User: The target is the Gcp-like domain-containing protein from Candidatus Saccharibacteria.

Target sequence: MIVLWNSAEMTVQLTLIDGDKRTDYEWVAERNLARDMLAYLRDRLAENEASFADISGIGVFRGPGSFTGLRIGLAVLNTIAHEQRIPIVGVTGDAWREECLARLQNGRNDEIVLPEYGAEARITKPRK

Starting nanobody, numbered sequentially like the target: EVQLVESGGGLVQAGGSLRLSCVASGINISLIIMAWYRQPPGNERDWVATILGDLTKYADSVKGRFTVSRDNAKNTLYLQMNSLEPEDTATYYCWDFLRDIWGQGTLVTVSS

Structure prediction before any mutation:
Amino acid sequence: MIVLWNSAEMTVQLTLIDGDKRTDYEWVAERNLARDMLAYLRDRLAENEASFADISGIGVFRGPGSFTGLRIGLAVLNTIAHEQRIPIVGVTGDAWREECLARLQNGRNDEIVLPEYGAEARITKPRK
Amino acid sequence: EVQLVESGGGLVQAGGSLRLSCVASGINISLIIMAWYRQPPGNERDWVATILGDLTKYADSVKGRFTVSRDNAKNTLYLQMNSLEPEDTATYYCWDFLRDIWGQGTLVTVSS
């Protein structure tokens, strides 16, 4: 199963690919993303009769977007990819799902995906 | 309460070596994403290296010269810097990726 994730904005976009089957989810996580992301992903996988062990590839929209949303999403997915030895790719742009799938199909593995914040974001401290 | 404290910065001649330390408290640094960044005088903060478990990734400008590592028993992140150049002059920060927590920084000055 391929996991495609975008948490760059308030509404999280999750797409699960299982062979020919595509399932799309949207989640308004707001301030609860860090607390709830692992359980959310686990539960959406379980609805498709899957677990974290069934993930064969991860595609992530890496930005630009929300500092907090990108950071939390990438931290969780990079850790899963590392611990379970799963390929992970990160892309930008509107066709990110298609580009992630193509890169994964071509055997790409970025190993650790870093966020694309933009130049201003690298200087500005996040608000607490 | 998570705190990161960098140390080991100082003045070094070009071609020299220096090892930076980042001591973490309030968090176990094993199996989390940690990174080193640097801020040259008057410039933006630039990514240097990232570590997750035994996996490391480096900026092109430091590959082959810098090595990131950690000692889990001491809860400490290291940056070994070899073949230093004047362009490596910066304040170096360690960073907890998930929590967006920075240390205070340690100044490295490389003289020609």
């Amino acid at each position: 199963m391929i996991v495609l994730w975008n948490s760059a904005e308030m509404t999280v976009q999750l797409t699960l690919i299982d062979g020919d089957k595509r399932t799309d989810y949207e989640w308004v996580a707001e301030r609860n993303l860090a607390r709830d992301m692992l359980a959310y992903l686990r539960d959406r996988l379980a609805e498709n009769e899957a677990s974290f062990a069934d993930i064969s590839g991860i595609g992530v929209f890496r930005g630009p977007g929300s500092f907090t949303g990108l950071r939390i999403g990438l931290a969780v997915l990079n850790t899963i990819a590392h611990e379970q030895r799963i390929p992970i790719v990160g892309v930008t742009g509107d066709a990110w799902r298609e580009e992630c799938l193509a890169r994964l199909q071509n055997g790409r593995n970025d190993e650790i995906v870093l966020p694309e914040y933009g130049a201003e974001a690298r200087i500005t401290k996040p608000r607490k | 309460e998570v705190q990161l404290v960098e140390s080991g910065g100082g003045l070094v001649q070009a071609g020299g070596s220096l090892r930076l330390s980042c001591v973490a408290s309030g968090i176990n640094i094993s199996l989390i994403i940690m990174a080193w960044y640097r801020q040259p005088p008057g410039n933006e903060r630039d990514w240097v290296a990232t570590i997750l478990g035994d996996l490391t990734k480096y900026a092109d400008s430091v590959k082959g010269r810098f090595t990131v590592s950690r000692d889990n028993a001491k809860n400490t992140l290291y940056l070994q810097m070899n073949s230093l150049e004047p362009e490596d002059t910066a304040t170096y920060y360690c960073w907890d990726f998930l929590r967006d927590i920075w240390g205070q920084g340690t100044l490295v000055t490389v003289s020609s």

Advisor: All structures and binding effects here are predicted, not measured.

User: Would the T50I variant be a stronger or weaker candidate in the predictions?

Advisor: Stronger, it seems, so it becomes the running best. The starting nanobody has no reliable modelled placement, whereas Ile50 in CDR2 rests against the target's Ile112. A hydrophobic side chain plausibly suits that nonpolar neighbor.

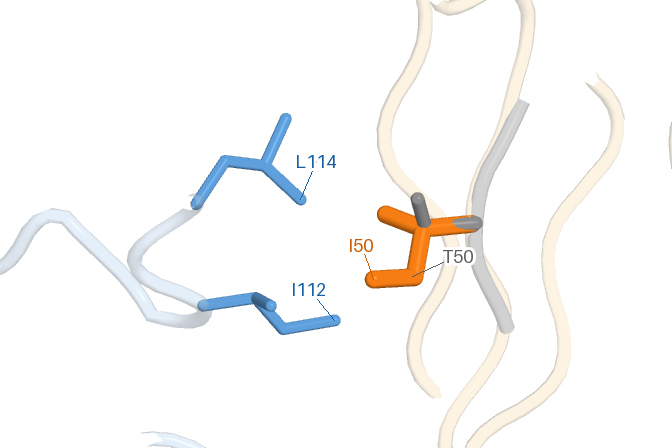
T50I near the target's Ile112 and Leu114, with the old side chain gray, the new one orange and target residues blue. Here and below, any dashes link polar atoms that lie close in one sampled model; the text follows the consensus of the predictions, so the two can differ.

User: Would I33T, I50A, L55R and L98D together be expected to raise or lower binding?

Advisor: Raise it, most likely, and all four carry forward. Leu55 only touched the target's Glu111 and Ile112. Arg55 adds a salt bridge to Glu111 and hydrogen bonds to the backbones of Ala81, Ile86 and Glu111. Ala50 still meets Ile112, while Thr33 and Asp98 give up contact with the target's Ala75. Arginine's network looks useful, but no replacement is isolated.

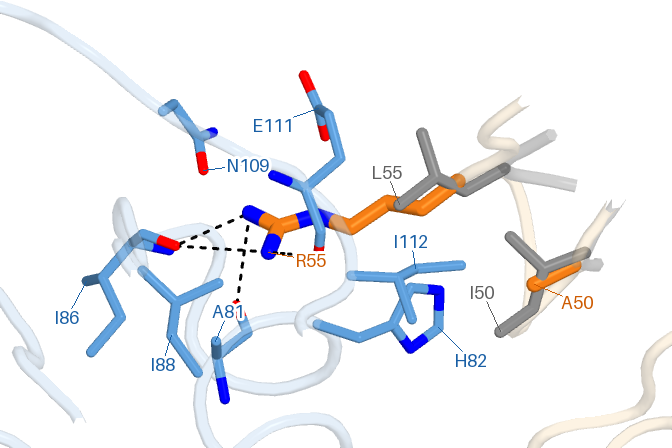
L55R and I50A near the target's Ala81, Ile86, Glu111 and Ile112.

User: Is the variant with L52Y, G53F, D54G and D100R predicted to be a stronger binder?

Advisor: No, it is predicted to be far weaker, with no dependable placement, and is dropped. Binder Asp54 and Asp100 had formed salt bridges with the target's Arg85 and Lys125. Removing both negative charges while adding two aromatic rings near its His82 could disrupt both charge pairing and fit.

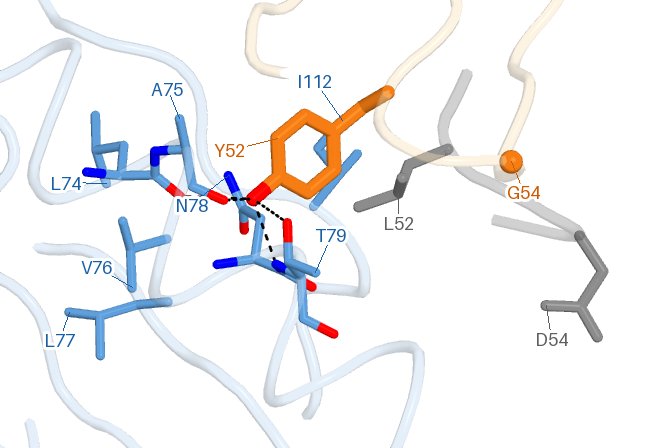
L52Y and D54G near the target's Asn78, Thr79 and Ile112.

User: Quick check on L52P, R55K, T56V and F97L: gain, loss or wash?

Advisor: A large predicted loss, so the running best stays. The binding position becomes uncertain. Proline may distort CDR2 where Leu52 met the target's Asn78, His82 and Ile112, and lysine offers fewer hydrogen bonds than arginine, but the blame cannot be apportioned.

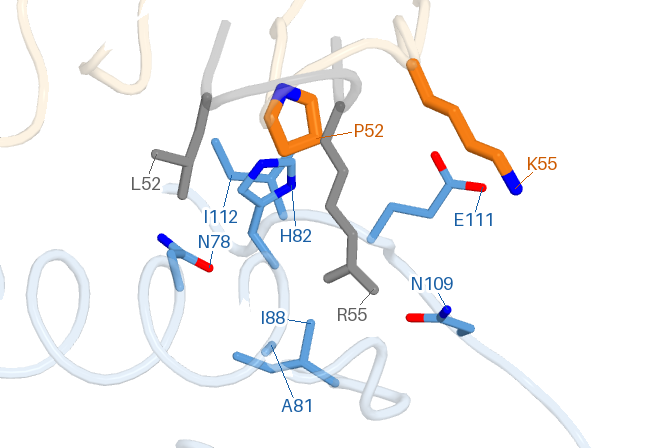
R55K and L52P near the target's Asn78, His82, Glu111 and Ile112.

User: Assess whether L31K, I32A and F97L damage predicted binding.

Advisor: They don't; predicted binding improves greatly, and this becomes the running best. CDR1 positions 31 and 32 make no lasting contact before or after. In CDR3, Leu97 touches fewer residues than Phe97 but adds a backbone hydrogen bond to the target's Arg71, which also gains a salt bridge with binder Asp100. Leucine may seat the loop better, though the credit is shared.

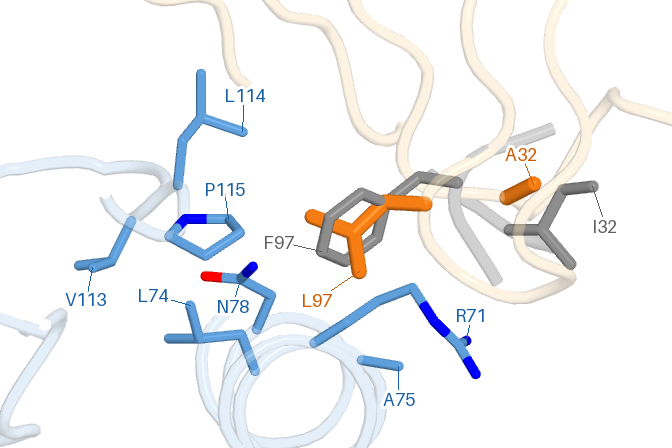
F97L and I32A near the target's Arg71, Leu74 and Ala75.

User: Would I51M, L52T, R55L and T56Q make a stronger or weaker candidate?

Advisor: Much weaker, it seems from the predictions, and they are discarded. Leu55 cannot make arginine's salt bridge or hydrogen bonds, and Thr52 loses the target's Asn78. Positions 51 and 56 only graze the target either way, so L52T and R55L are likelier causes.

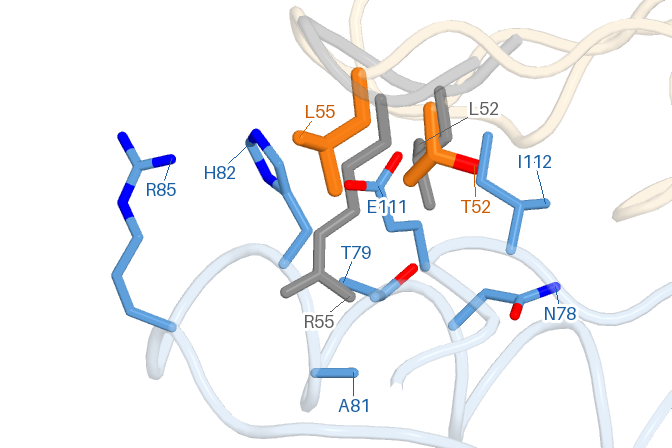
R55L and L52T near the target's Asn78, His82 and Glu111.

User: Relative to the running best, would L52F be predicted to raise or lower binding?

Advisor: It is predicted to lower it sharply, so Leu52 stays. Phe52 keeps the target's His82 and Ile112 but trades Asn78 for Thr79. A large nonpolar ring may fit this partly polar helix face poorly.

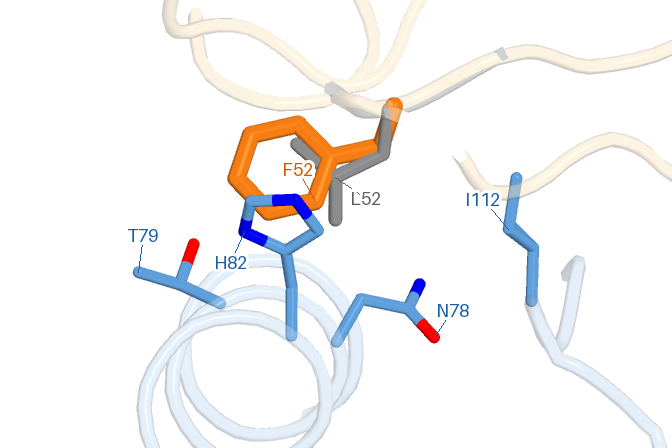
L52F near the target's Asn78, Thr79, His82 and Ile112.

User: Is the L52H variant expected to be a stronger binder?

Advisor: Yes, it is predicted to be stronger and becomes the running best. His52 retains leucine's partners and adds the target's Thr79. Binder Thr33 gains a hydrogen bond to Asn78, and Asp54 a backbone one to His82, although Asp100 loses its salt bridge to Arg71. A smaller, polar ring apparently suits this spot better than phenylalanine.

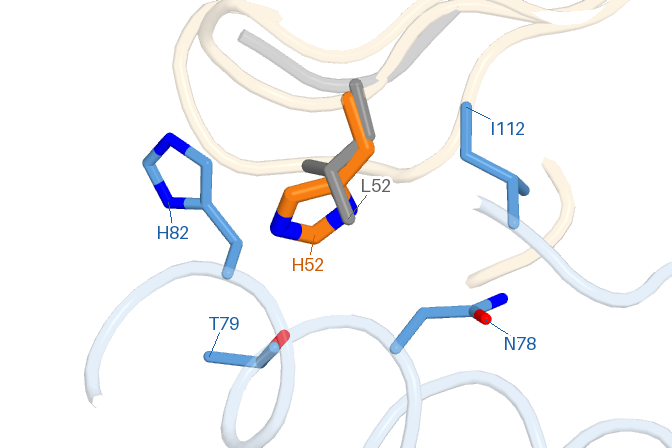
L52H near the target's Asn78, Thr79, His82 and Ile112.

User: What about L97Y: gain, loss or wash?

Advisor: A large computed loss, so it is set aside. Leu97 lay against the target's Arg71, Leu74 and Ala75. With Tyr97 the nanobody docks differently, and that residue meets Met10, Ser66 and Thr68 instead. The original site may not accommodate a bulky ring with a hydroxyl.

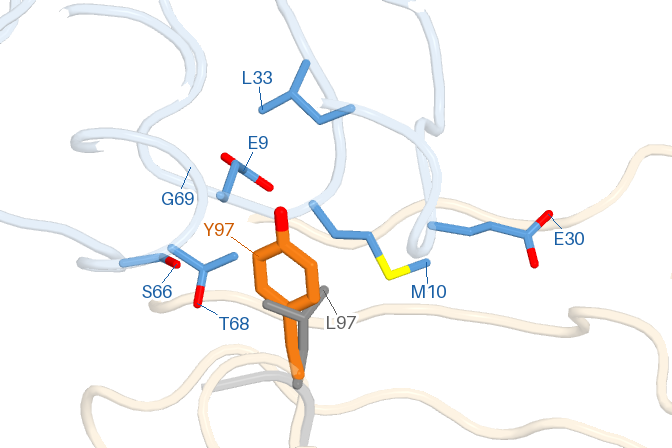
L97Y, with the two binders superimposed, near the target's Met10, Ser66 and Thr68.

User: Assess whether A50T, H52L, R55L and L97F damage modelled binding.

Advisor: They do; predicted binding suffers badly, and the running best holds. These restore four starting residues. Thr50 loses the target's Leu114, Leu52 loses Thr79, and Leu55 lacks arginine's polar network. Phe97 adds contact with Pro115, evidently too little to compensate.

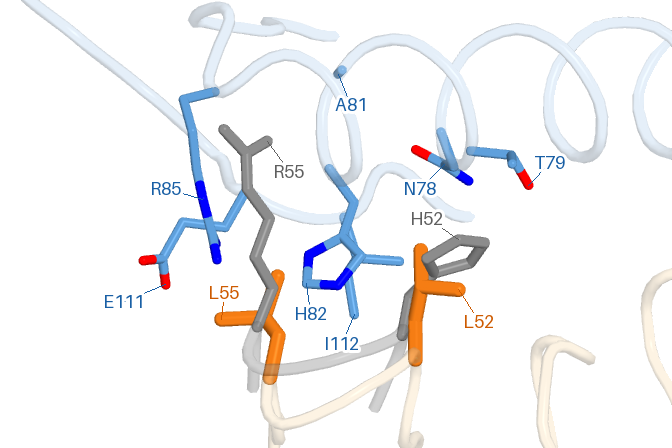
R55L and H52L near the target's Thr79, His82 and Glu111.

User: Would L97E be a stronger or weaker candidate?

Advisor: Far weaker, it seems, with no convincing modelled placement, so it is dropped. Although the target's Arg71 is nearby, glutamate would bring a charge against nonpolar Leu74 and Ala75, which is probably costly.

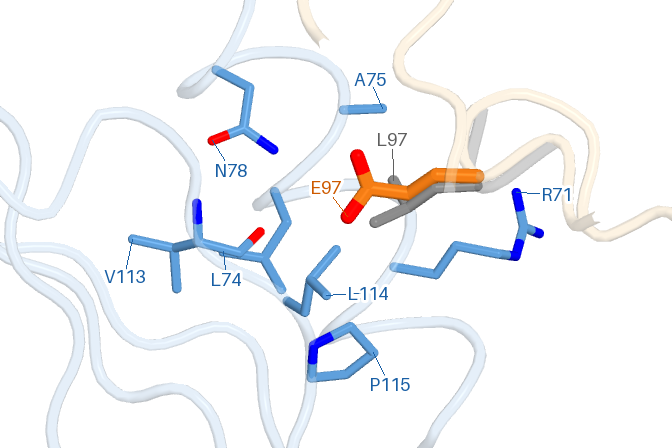
L97E, overlaid on the earlier complex, near the target's Arg71, Leu74 and Ala75.

User: Would L97I be expected to raise or lower binding?

Advisor: Lower it greatly, most likely, so Leu97 remains. Ile97 touches only the target's Pro115, losing leucine's helix contacts and the backbone hydrogen bond to Arg71. Isoleucine is equally large but branches nearer the backbone, suggesting that shape matters alongside hydrophobicity.

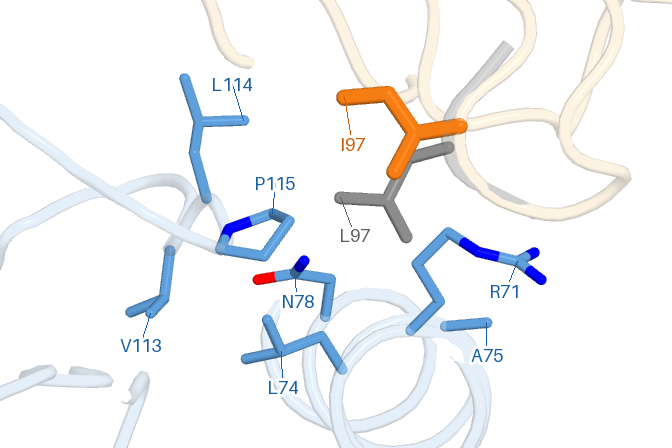
L97I near the target's Arg71, Leu74, Ala75 and Pro115.

User: Is the variant with T33S, R55L, D98E and R99K predicted to be a stronger binder?

Advisor: No, it is modelled as much weaker and is not kept. Ser33, Glu98 and Lys99 preserve their predecessors' contacts, while Leu55 again forfeits the salt bridge and hydrogen bonds around the target's Glu111. That makes R55L the leading suspect, without proving it.

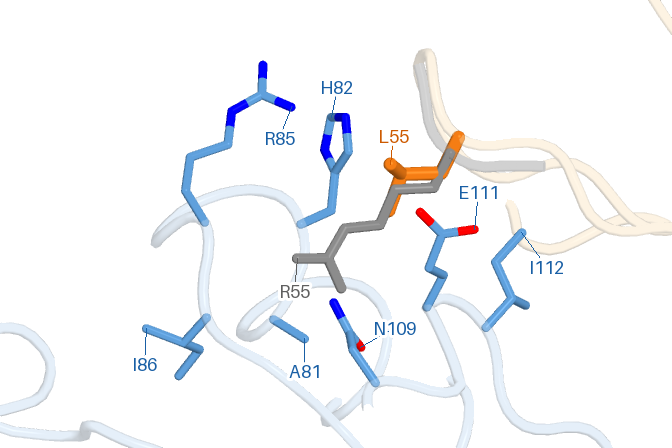
R55L near the target's Ala81, Ile86 and Glu111.

User: And T33G: gain, loss or wash?

Advisor: A large predicted loss, so Thr33 stays. Glycine has no hydroxyl to bond with the target's Asn78, and binder His52 and Leu97 lose contact with His82 and Leu74, respectively. Threonine may help hold the neighboring loops against the helix.

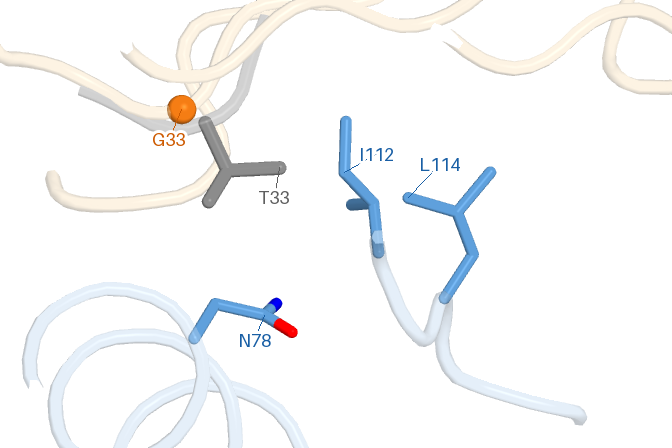
T33G near the target's Asn78, Ile112 and Leu114.

User: Assess whether G53E damages computed binding.

Advisor: It does; expected binding falls steeply, and Gly53 is retained. Glu53 presses against the target's His82, which glycine only brushed, but binder Thr33 loses its hydrogen bond to Asn78 and Asp54 its backbone bond to His82. A side chain here may push CDR2 out of position.

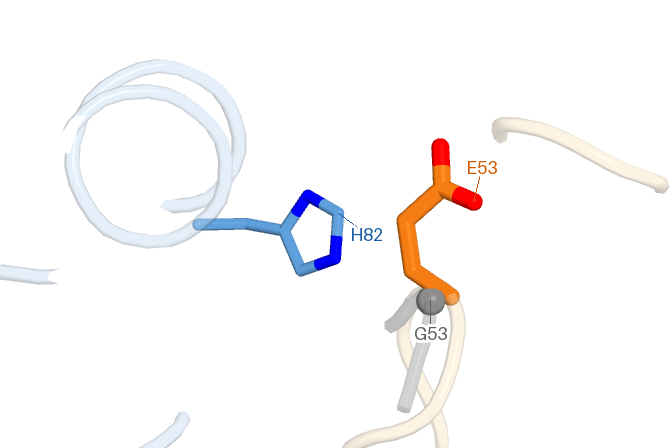
G53E beside the target's His82.

User: Would T33V, G53H, D54T and L97Y make a stronger or weaker candidate?

Advisor: Far weaker, it seems, with no trustworthy predicted placement, so the running best stands. Val33 cannot hydrogen-bond to the target's Asn78 through its side chain, Thr54 lacks the charge for Arg85, and His53 adds bulk. Tyr97 was already unfavorable alone, so the others' contributions are unclear.

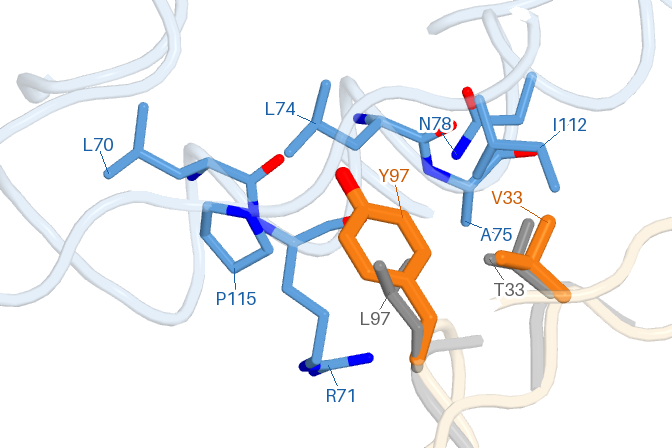
L97Y and T33V, overlaid on the earlier complex, near the target's Arg71, Ala75 and Asn78.

User: Which design is best overall, and what does this target want?

Advisor: The design from the L52H round, which has a confidently modelled interface and is predicted to bind far better than the start.

Final sequence: EVQLVESGGGLVQAGGSLRLSCVASGINISKATMAWYRQPPGNERDWVAAIHGDRTKYADSVKGRFTVSRDNAKNTLYLQMNSLEPEDTATYYCWDLDRDIWGQGTLVTVSS

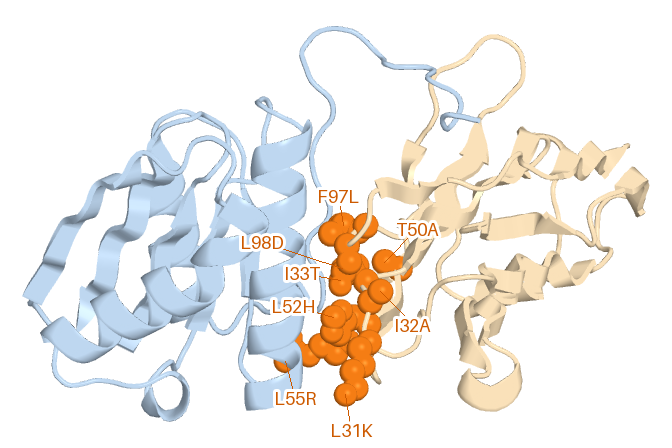
The whole final complex, with the target pale blue, the binder pale orange and side chains that differ from the start as orange spheres.

The predictions favor gripping both the target's helix from Arg71 to His82 and its loop around Ile112. On the binder, they favor leucine at 97 against Leu74 and Ala75, histidine at 52 against the polar helix face, a hydroxyl at 33 for Asn78, and glycine at 53.

With less direct support, they favor Arg55 for the target's Glu111 and nearby backbone, Asp54 for His82 and Arg85, and a small Ala50 against Ile112 and Leu114. Binder Asp98 and Trp95 also meet Arg71, while framework Tyr37, Trp47 and Trp102 add nonpolar contact.

They argue against phenylalanine at 52, glycine at 33, glutamate at 53, and tyrosine, glutamate or isoleucine at 97. Every round that replaces Arg55 also fares much worse, though always alongside other replacements.